# Side-chain swaps in a minibinder against a clostridial DNA alkylation repair enzyme

Target, the enzyme or possibly one domain of it: MKLDIRQKLFAAADPKYKAFHKKLIPDVQEDKIIGVRIPQLRKLGKKLESDDFAWDYYEEVMLHGFYIGYKKMEYSERLSLLDGFVPRIDNWAVCDCVCASLKFIEKKRTEFLQYLKKYMDSEKEYELRFAAVILMDYYLTDDYIDFSLNWLKSVKSEYYYVQMAVAWALCTAFTKYQDKVMPVLESKTLPKDVQNRTISKIRDSFRVDRNTKEYLKTLRA

Starting minibinder, 66 residues: MITDEEIFKAFDEGFKELLKKFKKRLKKNGKKDKDIDFDKLTKEEYEALVDYYRDFLKEIDELADQ

Computed backbone of the complex, before any changes:
């Protein structure tokens, strides 16, 4: 279908949703937000027949990411498209929502980890966040948990959204691999803000018992 | 098989519940109803709202993928 993607986005706009959502993604200028709810973006993204459309609006960037995740294509083509997409990520919602769509990684973990290393080495906030969120979504498994924790604890970035993602990933890992994550927190080798954010996120969880939450309080840096 | 309309309804209903849960968190931390202003969240309050919203989006995605 060659219909104007932007016209479809404006037709689906919800001004009340936009007014709320813009507060969650302050890195995006308000005039670059149309106001389309994320489930509608996923539905549209799953139906895209091509990626020949603009990158100007936040929703358009997200649709490009969804195209890469949902469209059937050869692995090498998918990596080529990711090379153009990942550097364009400019907010946490695009990063996290698109990472969740990259389910092909579940059958390509060894190969994709080699590709991911360039973003694990990146100095750009959202490229580094992309690496952290990918590890959280696909590499908190028995075969990869030690690798994932070793990298997550090594991240020294001071970027706000990187520190939030690392803390979120460590919290997620804690719910599945408590015995592996607790030593990381006890070592106190994480940056102060990451240590404290991780502990706060774990203590907010209903999945962690009260005694563990009290102990974790003593590990704040 | 879940329909698009069911997913959209679940999103709208779940979003209202998320906002109620977040407001309860702010009240537990000492804010009064009339002082709750989503334009004036502290950094800690913003982070909590983002965490709630990311968890909510994940739940919606899991529902849509069933």
């Amino acid at each position: 279908m060659k219909l104007d993607i932007r016209q479809k986005l404006f037709a689906a706009a919800d001004p009340k949703y936009k007014a709320f959502h813009k507060k969650l993604i302050p890195d995006v200028q308000e005039d670059k937000i149309i106001g389309v709810r994320i489930p509608q973006l996923r539905k549209l993204g799953k139906k895209l027949e091509s990626d020949d459309f603009a990158w100007d609006y936040y929703e358009e960037v997200m649709l490009h990411g969804f195209y890469i995740g949902y469209k059937k294509m050869e692995y090498s083509e998918r990596l080529s498209l990711l090379d153009g997409f990942v550097p364009r990520i400019d907010n946490w919602a695009v990063c996290d929502c698109v990472c969740a769509s990259l389910k092909f990684i579940e059958k390509k973990r060894t190969e994709f980890l080699q590709y991911l290393k360039k973003y694990m080495d990146s100095e750009k906030e959202y490229e580094l966040r992309f690496a952290a969120v990918i590890l959280m979504d696909y590499y908190l498994t028995d075969d990869y948990i030690d690798f994932s924790l070793n990298w997550l604890k090594s991240v020294k970035s001071e970027y706000y959204y990187v520190q939030m993602a690392v803390a979120w990933a460590l919290c997620t890992a804690f719910t599945k691999y408590q015995d592996k994550v607790m030593p990381v927190l006890e070592s106190k080798t994480l940056p102060k803000d990451v240590q404290n954010r991780t502990i706060s996120k774990i203590r907010d969880s209903f999945r962690v018992d009260r005694n563990t939450k009290e102990y974790l309080k003593t590990l704040r840096a | 098989m879940i329909t698009d309309e069911e997913i959209f309804k679940a999103f709208d209903e779940g979003f209202k519940e998320l906002l109620k849960k977040f407001k309860k968190r702010l009240k537990k931390n000492g804010k009064k109803d009339k002082d709750i202003d989503f334009d004036k969240l502290t950094k800690e309050e913003y982070e909590a709202l983002v965490d709630y919203y990311r968890d909510f989006l994940k739940e919606i995605d899991e529902l849509a993928d069933q």

The binder laid two helices and a connecting loop across a largely helical site. The target offered a hydrophobic patch at Phe20 and Leu24, an aromatic stretch including Trp92, Tyr161 and Trp168, and surrounding basic residues such as Arg42 and Lys201. All structures and binding effects here are computed estimates that only experiments could confirm. Each mutant was built on and compared with the template, the best design up to that point.

## The connecting loop

The swaps p.Phe38Met and p.Asp39Ser changed two neighbours of the target's Lys23: Phe38 rested against it and Asp39 formed a salt bridge. The binder carrying both was predicted to underperform the template. Met38 kept the contact, while Ser39 had no stable partner. Losing the charge pair may have mattered, but neither swap was tried alone.

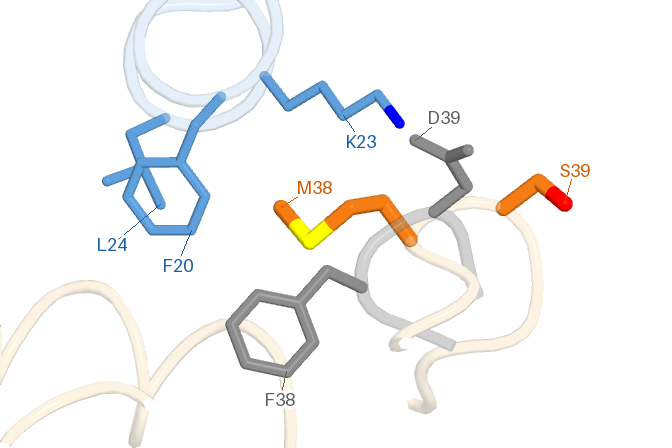
The p.Phe38Met and p.Asp39Ser swaps beside target Phe20, Lys23 and Leu24, with old side chains gray, new ones orange and target residues blue. In every panel, a dashed line is a polar contact in that particular model; the text follows the consensus of the predictions, so the two can differ.

## The second helix and its neighbours

Binder Val50, changed by p.Val50Tyr, lay against the target's Trp92 and Met164. This mutant showed improved predicted binding and became the template. Tyr50 kept both contacts, reached target Tyr161 and hydrogen-bonded to Arg129. The ring probably filled space that valine left open, bringing its hydroxyl to a polar partner.

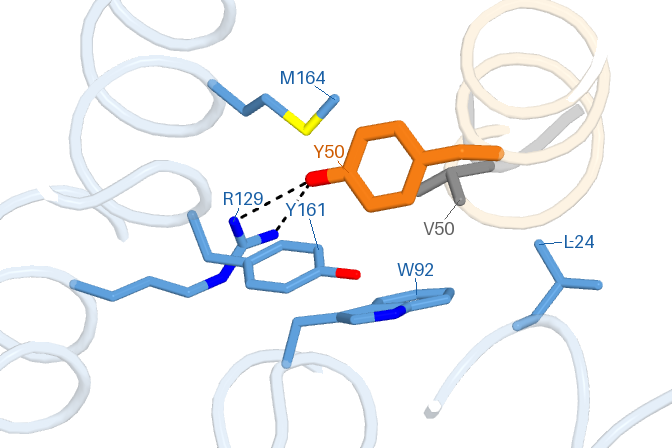
The p.Val50Tyr swap with target Trp92, Arg129, Tyr161 and Met164.

Next came p.Tyr46Phe with p.Lys58His. Tyr46 touched the target's Leu24 and Tyr160 and hydrogen-bonded to Tyr161 and the Leu24 backbone, while Lys58 paired with target Asp137 and lay against Trp168. Given both swaps, the mutant was expected to surpass the template, and both were carried forward. Phe46 retained only the Leu24 contact, and His58 hydrogen-bonded to Asp137 while staying against Trp168. Binder Phe38 also settled onto target Lys23 and Leu24. The hydroxyl at 46 seemed dispensable, though the gain could not be assigned to either swap.

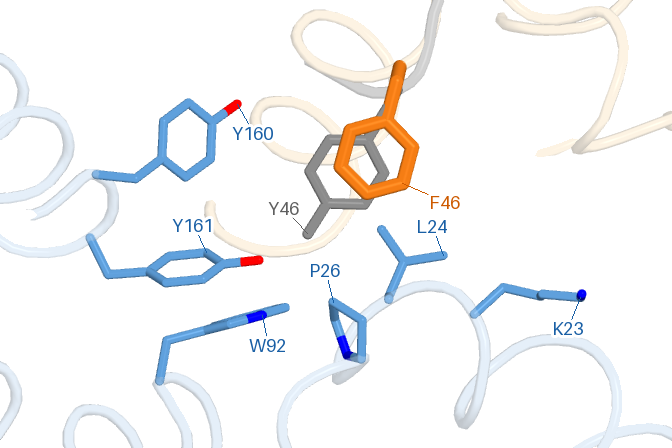
The p.Tyr46Phe swap with target Leu24, Tyr160 and Tyr161.

Binder Leu49 covered the target's Phe20 and Leu24. Swapping it, as p.Leu49Ala, left a much weaker predicted binder. Ala49 only grazed them, and binder Phe38 lost its contacts with target Lys23 and Leu24. A methyl group was probably too small to hold this hydrophobic cluster together.

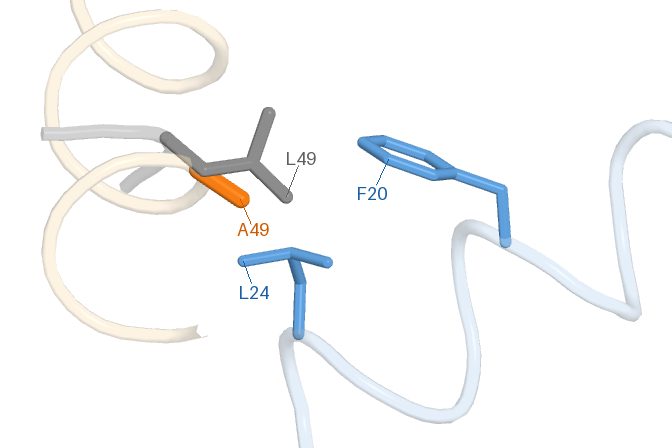
The p.Leu49Ala swap with target Phe20 and Leu24.

Another mutant combined p.Ile7Val and p.Tyr53Glu. Ile7 touched target Pro39, while Tyr53 sat among the target's Phe20, His21, Leu24 and Trp92, hydrogen-bonding to Tyr17 and His21. Set against the template, this was a weaker predicted binder. Both new residues kept the old partners, so those contacts did not explain the loss. Burying a carboxylate among nonpolar groups was one plausible cost.

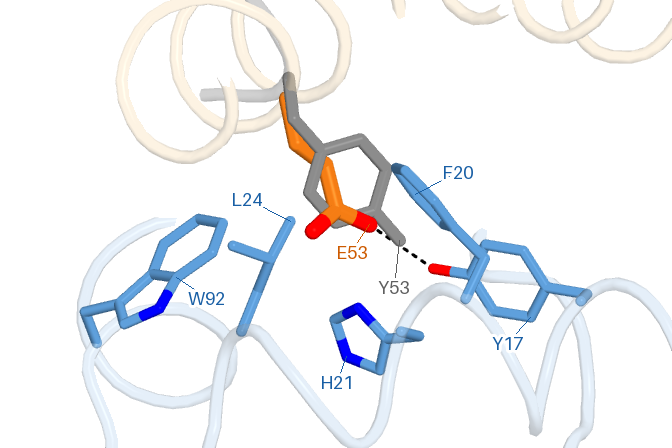
The p.Tyr53Glu swap with target Tyr17, Phe20, His21, Leu24 and Trp92.

The p.Arg54His swap replaced an arginine that lay along the target's Trp92 and Trp168, near the like charge of Lys201. The binder carrying it was predicted to underperform the template by a wide margin. His54 touched both tryptophans and hydrogen-bonded to target Asp96, but binder Glu47 lost its hydrogen bond to target Tyr160, and binder Asp55 its salt bridge to Lys201. A short, rigid ring may have fitted less well than a flexible chain.

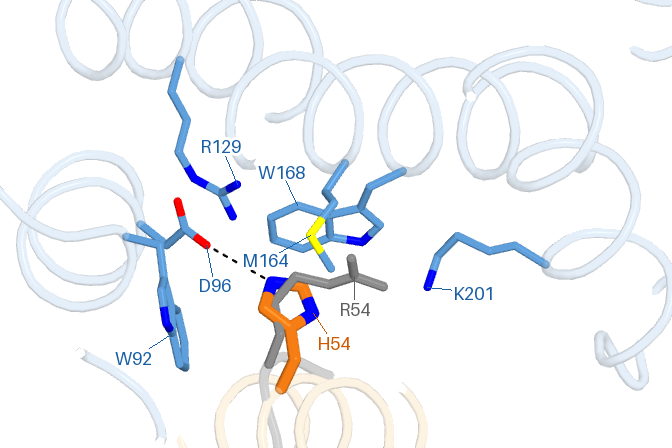
The p.Arg54His swap with target Trp92, Asp96, Trp168 and Lys201.

The pair p.Tyr50Met and p.Tyr53Glu replaced the tyrosines that met target Trp92 and hydrogen-bonded to Arg129 and to Tyr17 and His21, respectively. This mutant showed greatly reduced predicted binding. Met50 kept the nonpolar contacts without the Arg129 bond, and Glu53 lost the Tyr17 bond. Either change could have contributed.

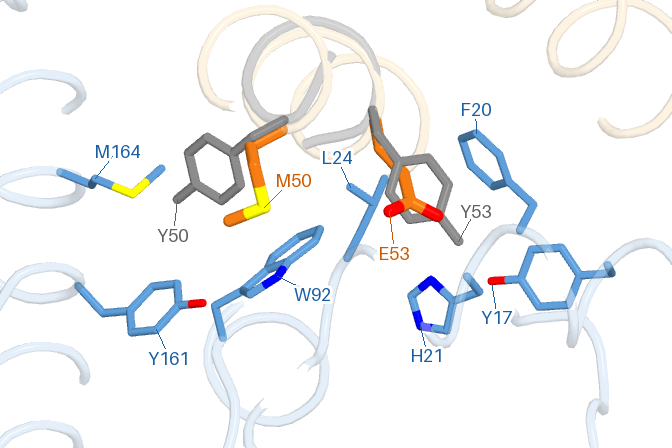
The p.Tyr50Met and p.Tyr53Glu swaps with target Tyr17, His21, Trp92, Tyr161 and Met164.

In p.Arg54Gln with p.Asp61Ala, the arginine lay on the target's tryptophans, while Asp61 paired with target Arg42 and touched Cys97 and Ala100. Given these swaps, the mutant was expected to roughly equal the template, which was retained. Gln54 still met Trp92 and Trp168, whereas Ala61 made only glancing contact. Relief of repulsion near target Lys201 might have offset the lost salt bridge, or both swaps might have been nearly neutral.

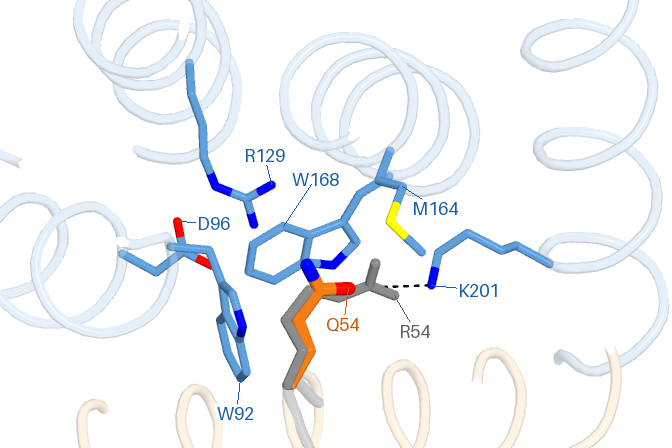
The p.Arg54Gln swap with target Trp92, Trp168 and Lys201.

Made alone, p.Tyr53Glu removed the ring between the target's hydrophobic patch and Trp92. It left a much weaker predicted binder. Glu53 kept the hydrogen bond to target His21 but not to Tyr17. This swap was thus sufficient for a large loss, probably because a charged group suited the nonpolar surroundings poorly. The contacts did not show why the loss had been milder alongside p.Ile7Val.

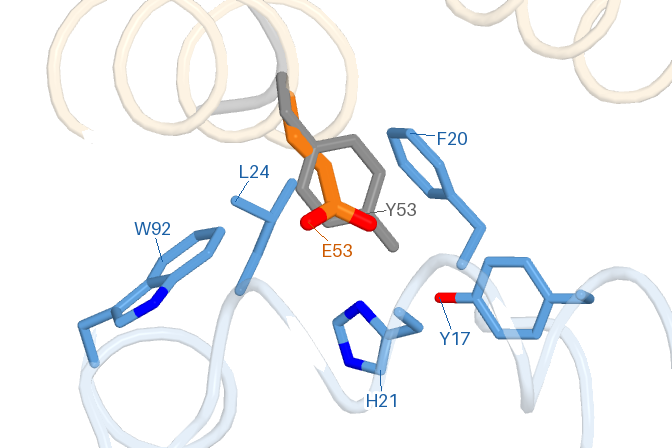
The p.Tyr53Glu swap alone, with target Tyr17, Phe20, His21, Leu24 and Trp92.

## Across both helices

The p.Phe8Asp swap, at a ring lying against target Pro39, Gln40 and Lys43, was combined with p.Tyr53Glu beside the hydrophobic patch. Set against the template, the mutant was a far weaker predicted binder. Asp8 only skimmed target Arg37 and Gln40, while Glu53 kept both of the tyrosine's hydrogen bonds. Since Glu53 alone had caused a large loss, the share due to Asp8 was unclear.

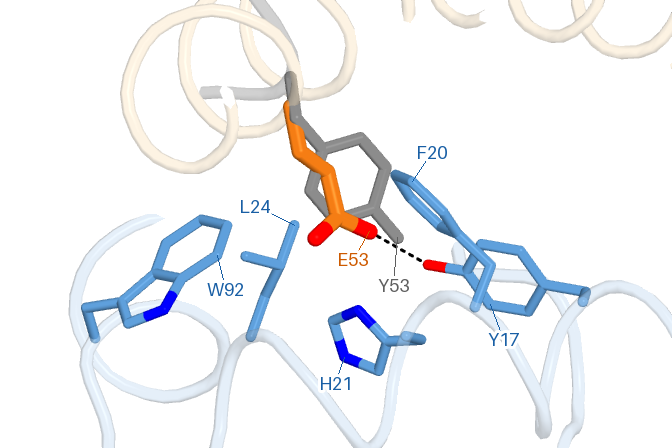
The p.Tyr53Glu swap of this double mutant, with target Tyr17, His21 and Trp92.

Binder Asp51 only brushed the target's Met164 and Lys201. The binder carrying p.Asp51Tyr was predicted to underperform the template substantially. Tyr51 made fuller contact with both, but binder Phe15 lost target Tyr17 and binder Phe38 lost target Leu24. The bulky ring may have shifted the binder, and it also removed a negative charge from a basic neighbourhood.

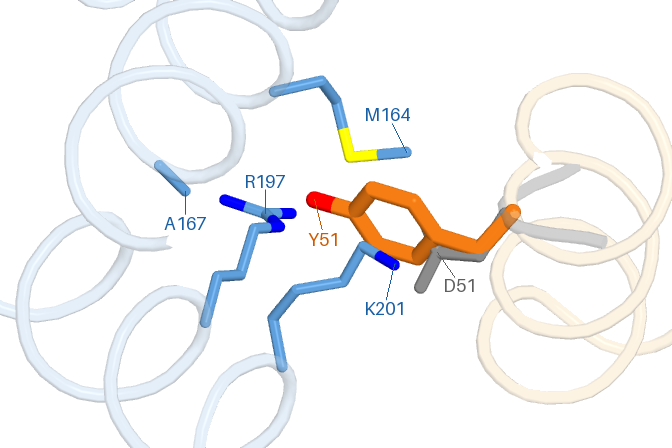
The p.Asp51Tyr swap with target Met164, Arg197 and Lys201.

The p.Ile7Phe swap enlarged a residue touching target Pro39. This mutant showed reduced predicted binding. Phe7 found no additional partner, and binder Phe15 slipped off target Tyr17, suggesting that the extra bulk disturbed the first helix.

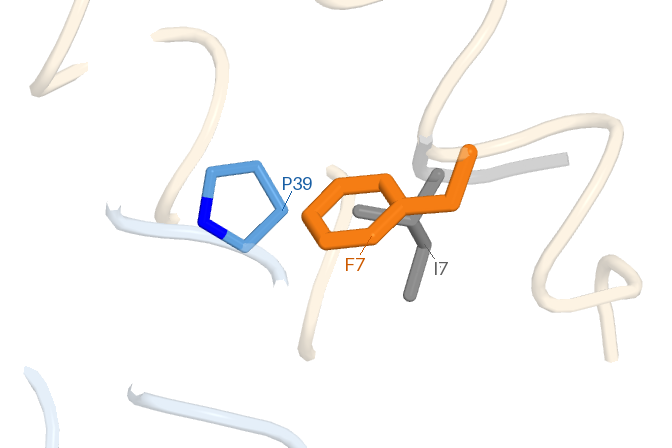
The p.Ile7Phe swap with target Pro39.

With p.Tyr53Ile, a nonpolar side chain replaced the tyrosine that hydrogen-bonded to target Tyr17 and His21. Given this swap, the mutant was expected to fall far short of the template. Ile53 touched only target Phe20 and Leu24, losing Trp92 and both hydrogen bonds. Hydrophobicity alone was apparently insufficient without tyrosine's reach and polar tip.

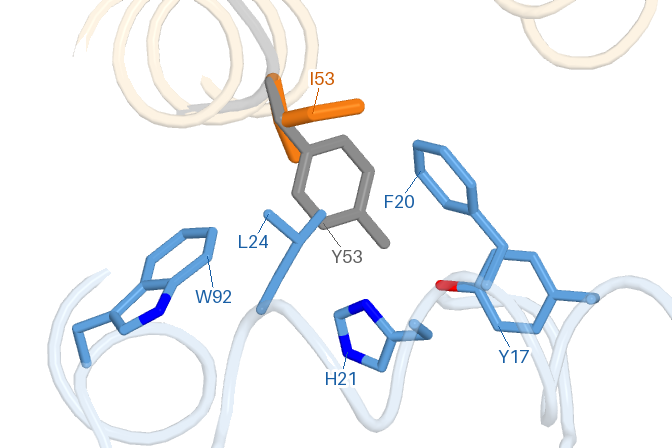
The p.Tyr53Ile swap with target Tyr17, Phe20, His21, Leu24 and Trp92.

Both p.Leu19Ile and p.Tyr53Glu altered residues resting on target Phe20. Together they left a much weaker predicted binder. Ile19 preserved that contact, while Glu53 again lacked the bond to target Tyr17. The glutamate could account for the result, leaving the effect of Ile19 unresolved.

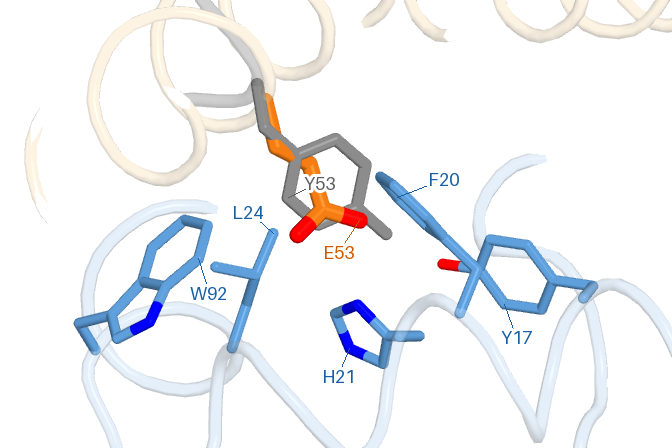
The p.Tyr53Glu swap of this pair, with target Tyr17, Phe20 and His21.

The reversion p.Tyr50Val removed the ring that met target Trp92, Tyr161, Met164 and Arg129. Set against the template, this was a far weaker predicted binder. Val50 reached only target Leu24 and Trp92, supporting the idea that the position needed a large side chain, ideally with a partner for Arg129.

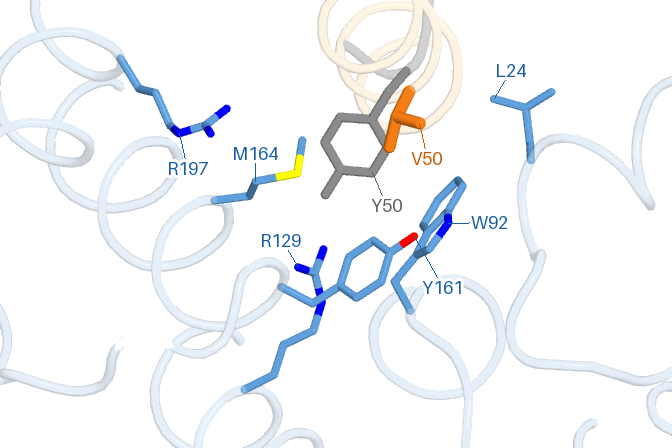
The p.Tyr50Val swap with target Leu24, Trp92, Arg129, Tyr161 and Met164.

The p.Asp61Pro swap replaced the aspartate that paired with target Arg42 and touched Cys97 and Ala100. The binder carrying it was predicted to underperform the template. Pro61 merely rested against Arg42, and binder Ala64 and Asp65 lost contact with target Arg42 and Lys103, respectively. Alanine had been tolerated here alongside p.Arg54Gln, so helix distortion by proline seemed a likelier cause than the missing charge alone.

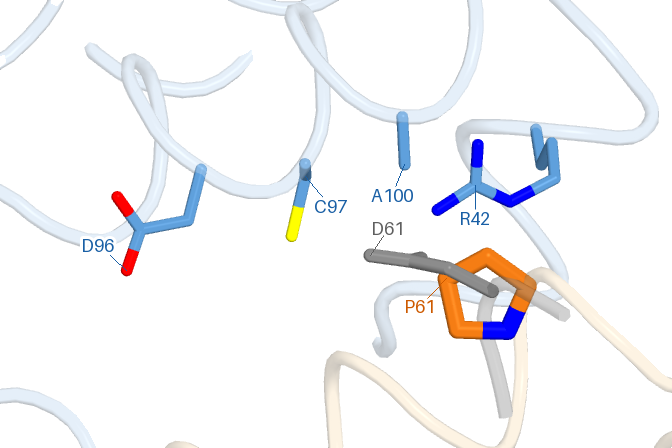
The p.Asp61Pro swap with target Arg42, Cys97 and Ala100.

In p.Leu18Gln with p.Leu49Met, Leu18 scarcely reached target Phe20, whereas Leu49 covered both Phe20 and Leu24. The mutant showed sharply reduced predicted binding. Gln18 had no lasting target contact, and Met49 kept both partners, although binder Phe38 lost target Leu24. Either swap might have loosened the hydrophobic cluster.

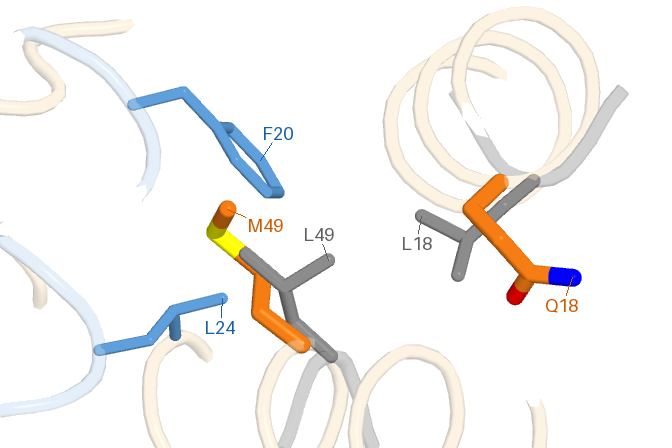
The p.Leu18Gln and p.Leu49Met swaps with target Phe20 and Leu24.

The p.Arg54Gly swap removed the side chain lying along target Trp92 and Trp168. Given this change, the mutant was expected to fall short of the template. Gly54 hardly reached Trp92 and lost Trp168, and glycine also tends to destabilise helices. The loss was smaller than with histidine, suggesting that an ill-fitting group cost more than an empty space.

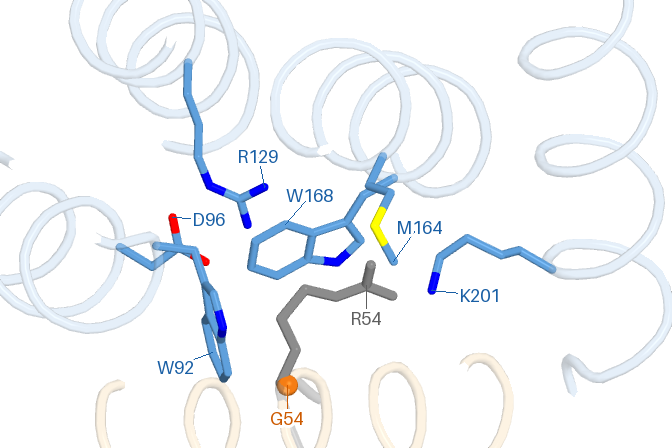
The p.Arg54Gly swap with target Trp92, Trp168 and Lys201.

## The interface as a whole

The best design carried p.Tyr46Phe, p.Val50Tyr and p.Lys58His. It was predicted to bind far better than the starting design, with a confidently modelled interface.

Final sequence: MITDEEIFKAFDEGFKELLKKFKKRLKKNGKKDKDIDFDKLTKEEFEALYDYYRDFLHEIDELADQ

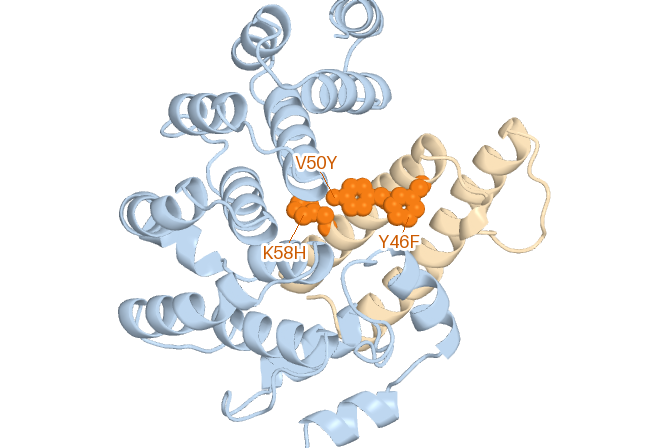
The whole final complex, with the target pale blue, the binder pale orange and side chains that differ from the start as orange spheres.

The predictions favored two binder tyrosines flanking target Trp92: Tyr50, reaching Tyr161, Met164 and Arg129, and Tyr53, reaching Tyr17, His21 and the hydrophobic patch. They favored leucine at binder position 49 over target Phe20 and Leu24, and a flexible chain at 54 along Trp92 and Trp168, apparently with no need for a positive charge. Phe46 and His58 were favored as a pair. On the first helix, binder Ile7, Phe8, Phe11 and Phe15 supplied nonpolar cover, while acidic Asp12, Glu47, Asp55 and Asp61 met the target's basic rim, though most of these were not tested individually.

The predictions disfavored small side chains at binder positions 49 and 50, glutamate or isoleucine at 53, histidine or glycine at 54, bulky rings at 7 and 51, and proline at 61.